Q: How does a small helical binder grip a site where exposed aromatic rings sit among charged and polar groups?

A: It has to cover the rings without burying polar atoms unpaired. Here the target is a nitroreductase family deazaflavin-dependent oxidoreductase from the Terrabacteria group. Every structure and every effect on binding is computed, not measured.

Q: These are the starting sequences.

Target: MPGDASDLGALAGVAIVRLTTIGRRTRRPRTVELWFAYHEGHIYLLGHPESNWVKNVSANPRVTLEMDDVTFEGAARLADSKRTQVYTLFQRKYGADQVSYWYGGEGAQRLAIEIVLQLAAH

Binder, a 91-residue minibinder: SEEEEIERLLREAKRSKNPGKFMELLMMFIFRLERRAKRKRRRGGGRRRRFFERLEREIRRTRRKISKNMDVRLARRSLSELERLEREVRR

The predicted pose of the binder on its target:
């Protein structure tokens, strides 16, 4: 089902988003399941710099997001200036121990990616 | 018990056909399994401590492989190893 603005607040508590990106070289869709945070109209993701999905959105920012049965189209952009804020959002949603476990670690920090959603008119 | 809850998480993840639900359950399972192994390592001595140290390292290695891309296919291929680790942590 296509999503609109009224769905986002209700979906903020969903644990996993399905993110579909376009493969940089293959031009085929690639889907991963990620934690996410919702804040002030945007979706935020944390990604490993070497991950395929991060490389894909760097080459083609168009993405599809699915939360439960609701689908959104959007565009990804780097939100490095918001990285600390995004980690805080994740910690509040998933717990600091879990965030440290899955996204923490010395040596490599995750990139903060902001998804600007294309929302249906209500 | 905590060990029964951890086993239940794995069982529910294995039954899940939905990739998002599978990953949600599996991530919680791995987190709790490593935490349980860590507690047992801290409370044990000698050979038991080394046993749980090895289990922690194996769980952490699997977590790191999965977390790089959050790849459902790799996570599903890791289920046999994770089942063995769950059984060993209960020892």
């Amino acid at each position: 089902m296509p999503g609109d603005a009224s769905d986002l607040g209700a979906l903020a508590g969903v644990a996993i988003v399905r993110l579909t990106t376009i493969g940089r070289r293959t031009r085929r869709p690639r889907t991963v399941e990620l934690w996410f945070a919702y804040h002030e109209g945007h979706i935020y993701l944390l990604g490993h710099p070497e991950s395929n999905w991060v490389k894909n959105v760097s080459a083609n920012p168009r993405v599809t997001l699915e939360m439960d049965d609701v689908t959104f189209e959007g565009a990804a952009r780097l939100a490095d200036s918001k990285r600390t804020q995004v980690y805080t959002l994740f910690q509040r949603k998933y717990g600091a121990d879990q965030v440290s476990y899955w996204y923490g670690g010395e040596g490599a920090q995750r990139l903060a990616i902001e998804i600007v959603l294309q929302l249906a008119a209500h | 018990s905590e060990e029964e809850e951890i086993e239940r998480l794995l069982r529910e993840a294995k039954r899940s056909k939905n990739p998002g639900k599978f990953m949600e359950l599996l991530m919680m399972f791995i987190f709790r399994l490593e935490r349980r192994a860590k507690r047992k390592r801290r409370r044990g001595g000698g050979r038991r401590r080394r046993f749980f140290e090895r289990l922690e390292r194996e769980i952490r290695r699997t977590r790191r492989k999965i977390s790089k891309n959050m790849d459902v296919r790799l996570a599903r291929r890791s289920l046999s190893e994770l089942e063995r680790l769950e059984r060993e942590v209960r020892r």

How do they meet?

A: In the model, the binder's second and third helices flank the target's Tyr101 and Trp102, while the loop after the third lies by the target's strand at Glu33 and Leu34. Each step mutates the incumbent, the best binder so far, and is compared with it.

Q: I need a binder at least as good as the incumbent. Does methionine in place of Ile30 clear that bar?

A: No, it is predicted to fall far short. Isoleucine rests against the target's Tyr101 and Trp102, with a backbone hydrogen bond to Tyr101. Methionine only grazes them, and the binder shifts. A compact, branched side chain probably fits these rings better than a flexible one.

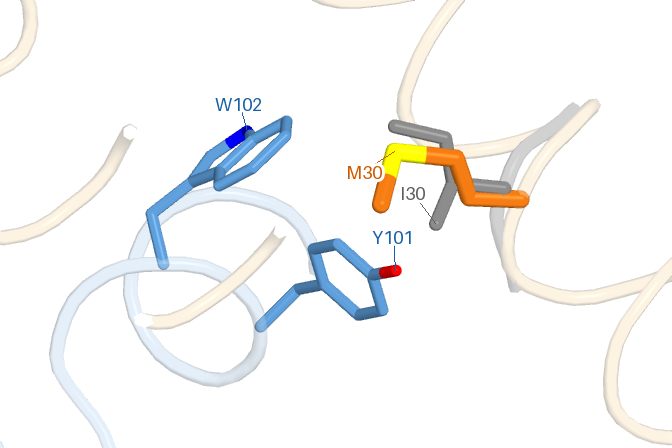
Methionine (orange) in place of Ile30 (gray) by the target's Tyr101 and Trp102 (blue), with the old binder laid onto the new pose. Here and below, any dashes link polar atoms that lie close in one sampled model; the text goes by what most predictions agree on, which may be fewer bonds.

Q: Does it bind better with arginine in place of Met23, lysine in place of Glu34 and tyrosine in place of Arg63?

A: No, far worse by prediction. Met23 lies against the target's Glu33, while Glu34 and Arg63 hydrogen-bond to the target's Tyr101. The variant cannot be placed reliably, so its contacts are unknown and no single mutation can be blamed.

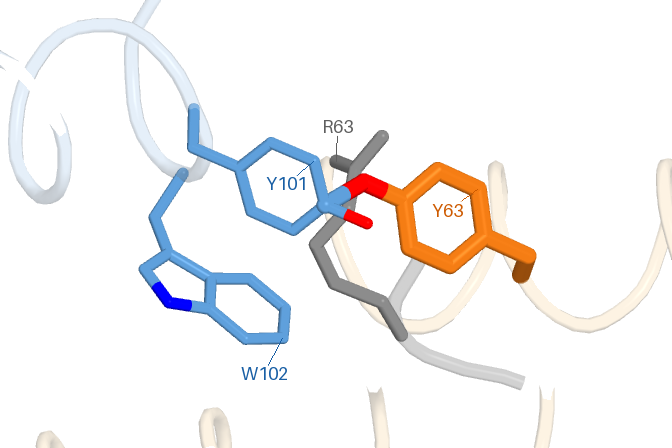
Tyrosine in place of Arg63, with the target's Tyr101 and Trp102.

Q: Is aspartate in place of Met28 an upgrade?

A: Yes, a large predicted upgrade, and it becomes the incumbent. Methionine hardly reaches the target's Gln98, whereas aspartate hydrogen-bonds to it, plausibly because a carboxylate suits that amide. The binder's Met27 also gains a backbone hydrogen bond to the target's Trp102, though Ile30 loses its own to Tyr101.

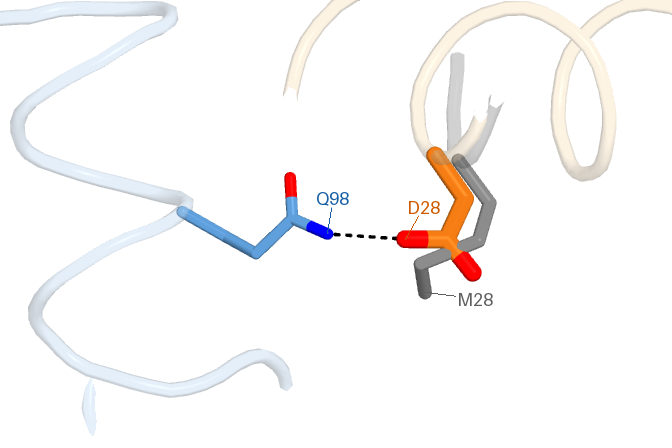
Aspartate in place of Met28, with the target's Gln98.

Q: Suppose I say that glycine in place of Asp28, tyrosine in place of Phe31 and lysine in place of Met70 would impair recognition. True?

A: True, severely, according to the prediction. Glycine gives up the bond to the target's Gln98. Tyrosine keeps phenylalanine's contacts with the target's Asp97, Gln98 and Tyr101, and lysine still meets its Leu34. The lost bond is a suspect, but this step does not isolate it.

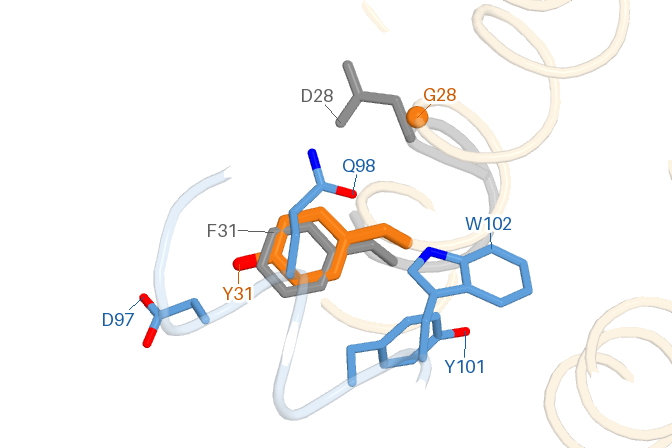
Tyrosine in place of Phe31 and glycine in place of Asp28, with the target's Asp97, Gln98, Tyr101 and Trp102.

Q: Does glutamate in place of Asn69 make a weaker or stronger partner?

A: Stronger, the model suggests, and it is carried forward. Both residues hydrogen-bond to the backbone of the target's Asn52. Glutamate gives up another bond to Asn52 and contact with Ser51, but lies against Val32 and Asn52. The binder's Ser67 also gains a hydrogen bond to the target's Arg110. The longer side chain may seat this region better.

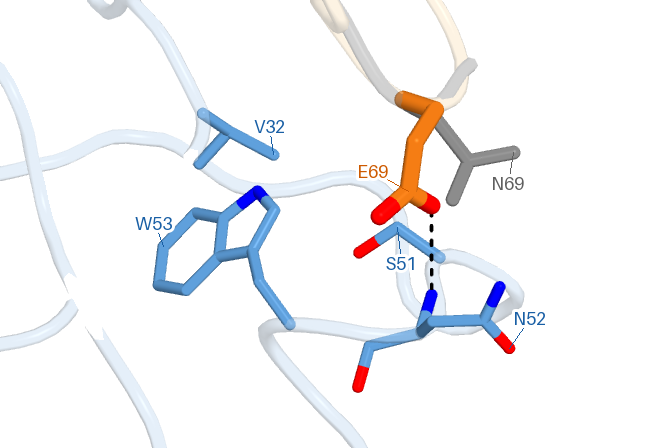
Glutamate in place of Asn69, with the target's Val32, Ser51, Asn52 and Trp53.

Q: Does tryptophan in place of Ile30 weaken binding?

A: Yes, sharply, in the prediction. It still meets the target's Tyr101 and Trp102, but the binder moves, and its Pro19 and Met23 leave the target's Glu33. With methionine also faring poorly, this spot seems to need isoleucine's shape, not just a hydrophobic group.

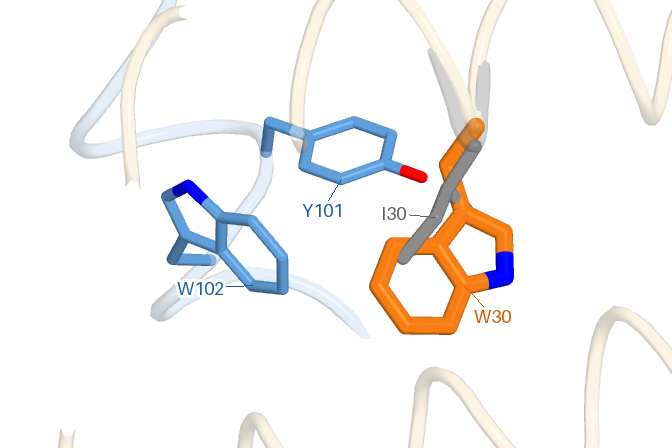
Tryptophan in place of Ile30 by the target's Tyr101 and Trp102, with the old binder laid onto the new pose.

Q: Does phenylalanine in place of Met27 at least match the incumbent?

A: No, it is expected to fall short. Both touch the target's Trp35 and Trp102, but the backbone bond to Trp102 goes, and the binder's Met23 and Glu24 lose the target's Glu33 and Ala15. Methionine may mold to the tryptophans in a way a rigid ring cannot.

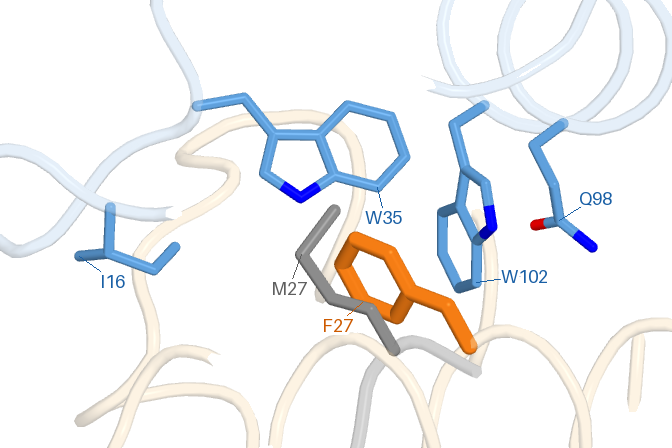
Phenylalanine in place of Met27, with the target's Ile16, Trp35, Gln98 and Trp102.

Q: Is binding better with tryptophan in place of Glu24, tryptophan in place of Ile30 and phenylalanine in place of Glu34?

A: No, it is computed to be much worse. Position 24 adds the target's Tyr94 to its Ala15 contact, but position 30 loses the target's Tyr101, and phenylalanine cannot keep glutamate's hydrogen bond to that tyrosine. Tryptophan at 30 does badly alone, so the other mutations are hard to judge.

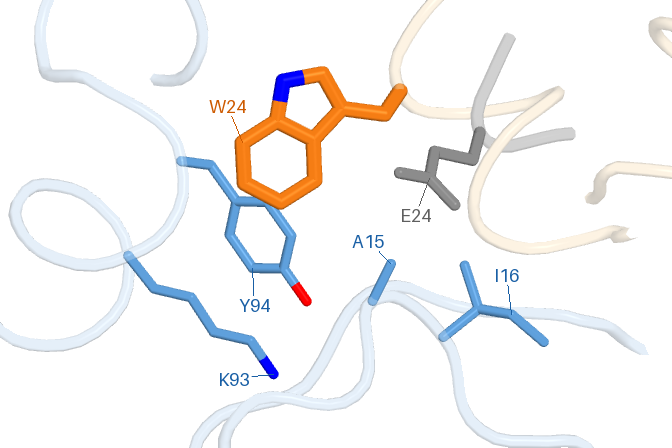
Tryptophan in place of Glu24, with the target's Ala15, Ile16, Lys93 and Tyr94.

Q: Are serine in place of Gly20, glutamate in place of Asp28 and phenylalanine in place of Met70 an upgrade?

A: Yes, a predicted upgrade, and all three enter the incumbent. Where glycine scarcely makes contact, serine meets the target's Ile16 and hydrogen-bonds to its Glu33. Glutamate keeps the bond to the target's Gln98. Phenylalanine retains methionine's backbone pairing with Glu33 and contact with Leu34, and adds the target's Trp102 and Tyr103. Ring against ring is plausible chemistry, but the credit cannot be divided.

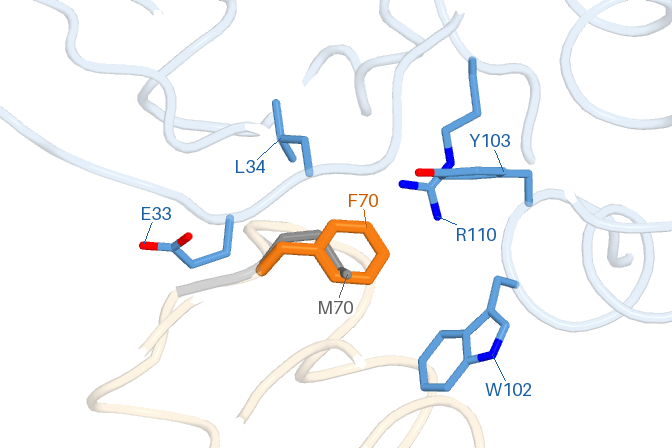
Phenylalanine in place of Met70, with the target's Glu33, Leu34, Trp102, Tyr103 and Arg110.

Q: Would it be true to say that tyrosine in place of Asp71 impairs recognition?

A: True, the predicted damage is large. Aspartate forms a salt bridge with the target's Arg30, which neutral tyrosine cannot do. No dependable pose emerges for the variant, so the lost charge pair is only a likely cause.

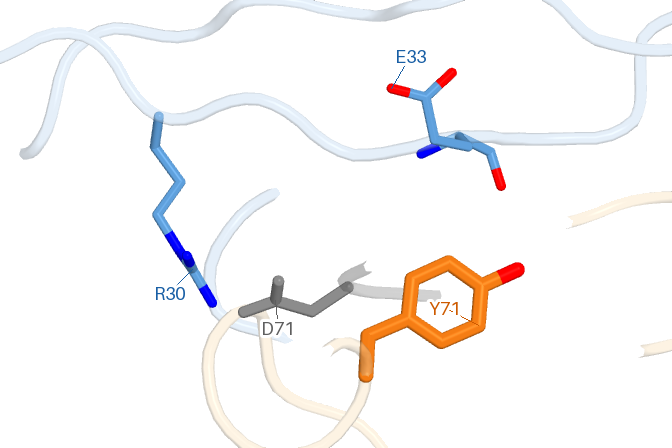
Tyrosine in place of Asp71 by the target's Arg30 and Glu33, with the variant laid onto the earlier design's pose.

Q: Is the partner weaker or stronger with lysine in place of Ser20, asparagine in place of Met23 and arginine in place of Val72?

A: Much weaker, it appears from the model. Lysine trades serine's bond to the target's Glu33 for a salt bridge with the target's Asp68. Asparagine hydrogen-bonds to Glu33 where methionine lay against it, and arginine largely loses valine's contact there. The new polar pairings apparently do not repay the lost fit.

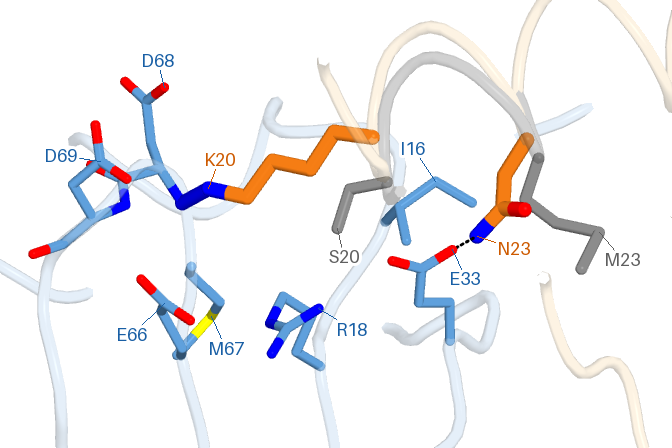
Lysine in place of Ser20 and asparagine in place of Met23, with target residues including Ile16, Glu33 and Asp68.

Q: Do proline in place of Glu24, phenylalanine in place of Glu28 and aspartate in place of Glu34 weaken binding?

A: Yes, they are predicted to. The binder shifts, and position 24 moves from the target's Ala15 to its Gln98. Phenylalanine loses the Gln98 hydrogen bond and just brushes Asp97, while the shorter aspartate no longer holds the target's Tyr101. Proline may also strain the helix, though the causes are entangled.

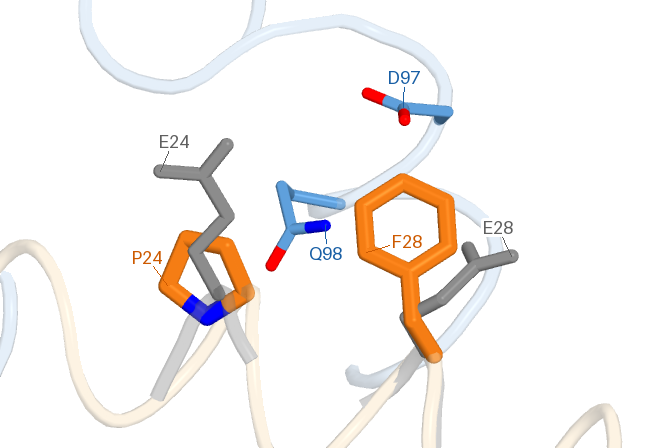
Proline in place of Glu24 and phenylalanine in place of Glu28 by the target's Asp97 and Gln98, with the old binder laid onto the new pose.

Q: Does aspartate in place of Lys68 meet the incumbent's standard?

A: Yes, it roughly matches it in the prediction, so the incumbent stays. Lysine lies against the target's His48 and forms a salt bridge with its Glu50, while aspartate only skims His48 and Ser51. That bridge seems to contribute little, perhaps because water competes for it.

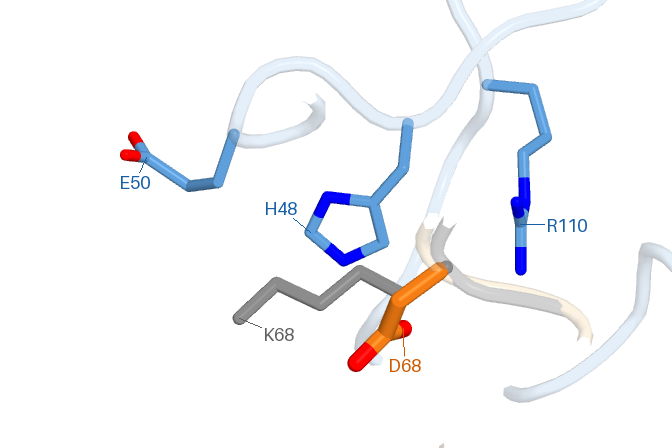
Aspartate in place of Lys68, with the target's His48, Glu50 and Arg110.

Q: Does it bind better with histidine in place of Glu69?

A: No, predicted binding is about the same, and glutamate is kept. In this incumbent, glutamate forms a salt bridge with the target's Arg30 and hydrogen-bonds to the backbone of its Asn52 and Trp53. Histidine keeps the Asn52 bond but loses the others, which suggests the charge is dispensable.

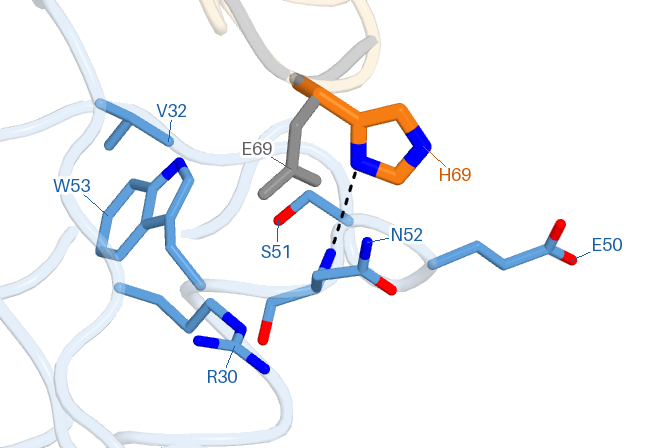
Histidine in place of Glu69, with the target's Arg30, Val32, Ser51, Asn52 and Trp53.

Q: Is glutamine in place of Ile66 an upgrade?

A: No, a predicted downgrade. Isoleucine sits against the target's Trp102, which glutamine hardly touches. The binder's Ser67 also loses a bond to the target's Arg110, and Phe70 its backbone pairing with Glu33. A polar amide is probably poor cover for that ring.

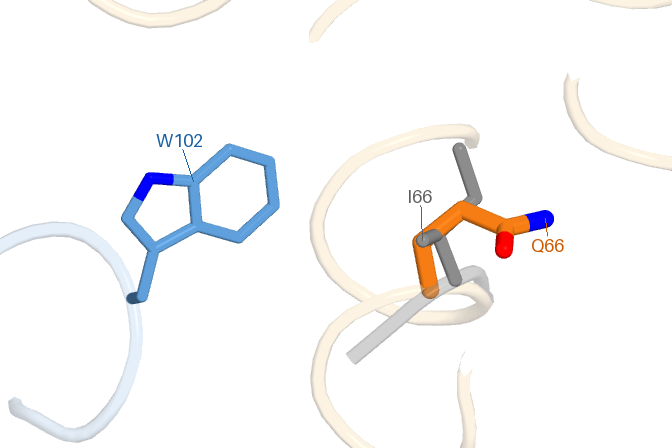
Glutamine in place of Ile66, with the target's Trp102.

Q: Leucine in place of Pro19, asparagine in place of Ser20 and leucine in place of Glu69 would impair recognition. True?

A: True, and heavily, by prediction. The binder shifts, and positions 19 and 20 leave the target's Glu33 for its Ile16 and Tyr94, respectively. Leucine at 69 cannot make the backbone-directed hydrogen bond that asparagine, glutamate and histidine all make to the target's Asn52. Any of these changes could contribute.

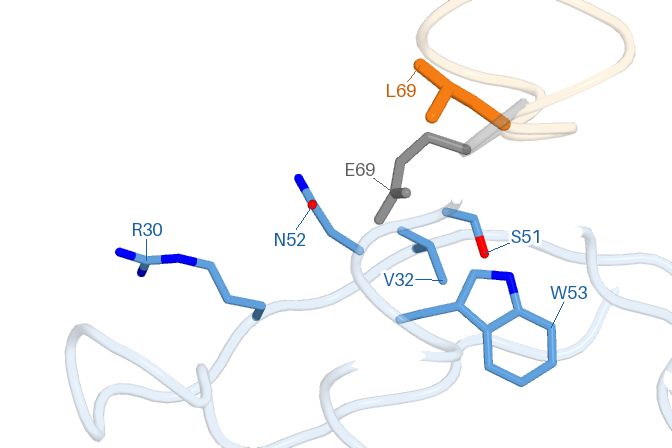
Leucine in place of Glu69, with the target's Arg30, Val32, Ser51, Asn52 and Trp53.

Q: Which design comes out best overall?

A: The one carrying Ser20, Glu28, Glu69 and Phe70, predicted to bind far better than the start, with a confidently modelled interface.

Its sequence: SEEEEIERLLREAKRSKNPSKFMELLMEFIFRLERRAKRKRRRGGGRRRRFFERLEREIRRTRRKISKEFDVRLARRSLSELERLEREVRR

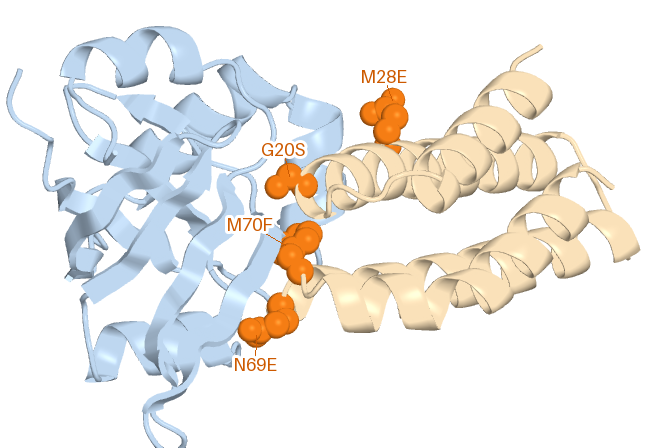
The final complex, with the target pale blue, the binder pale orange and side chains that differ from the start as orange spheres.

Q: What does this target want from a binder?

A: The predictions favor fitted hydrophobic cover around the target's Tyr101 and Trp102, from methionine at binder position 27 and isoleucine at 30 and 66. Around that core they favor a carboxylate at 28 for the target's Gln98, aspartate at 71 for its Arg30, and glutamate or histidine at 69 for its Asn52 backbone. Ser20 and Phe70 have support only as part of a group. Phe31, Glu34 and Arg63 hold the target's Tyr101, and Pro19, Met23 and Val72 flank its Glu33, though none is tested alone. Position 68 tolerates either charge.

They argue against aromatic bulk at 27 or 30, a flexible chain at 30, a polar group at 66, and giving up the acid at 71.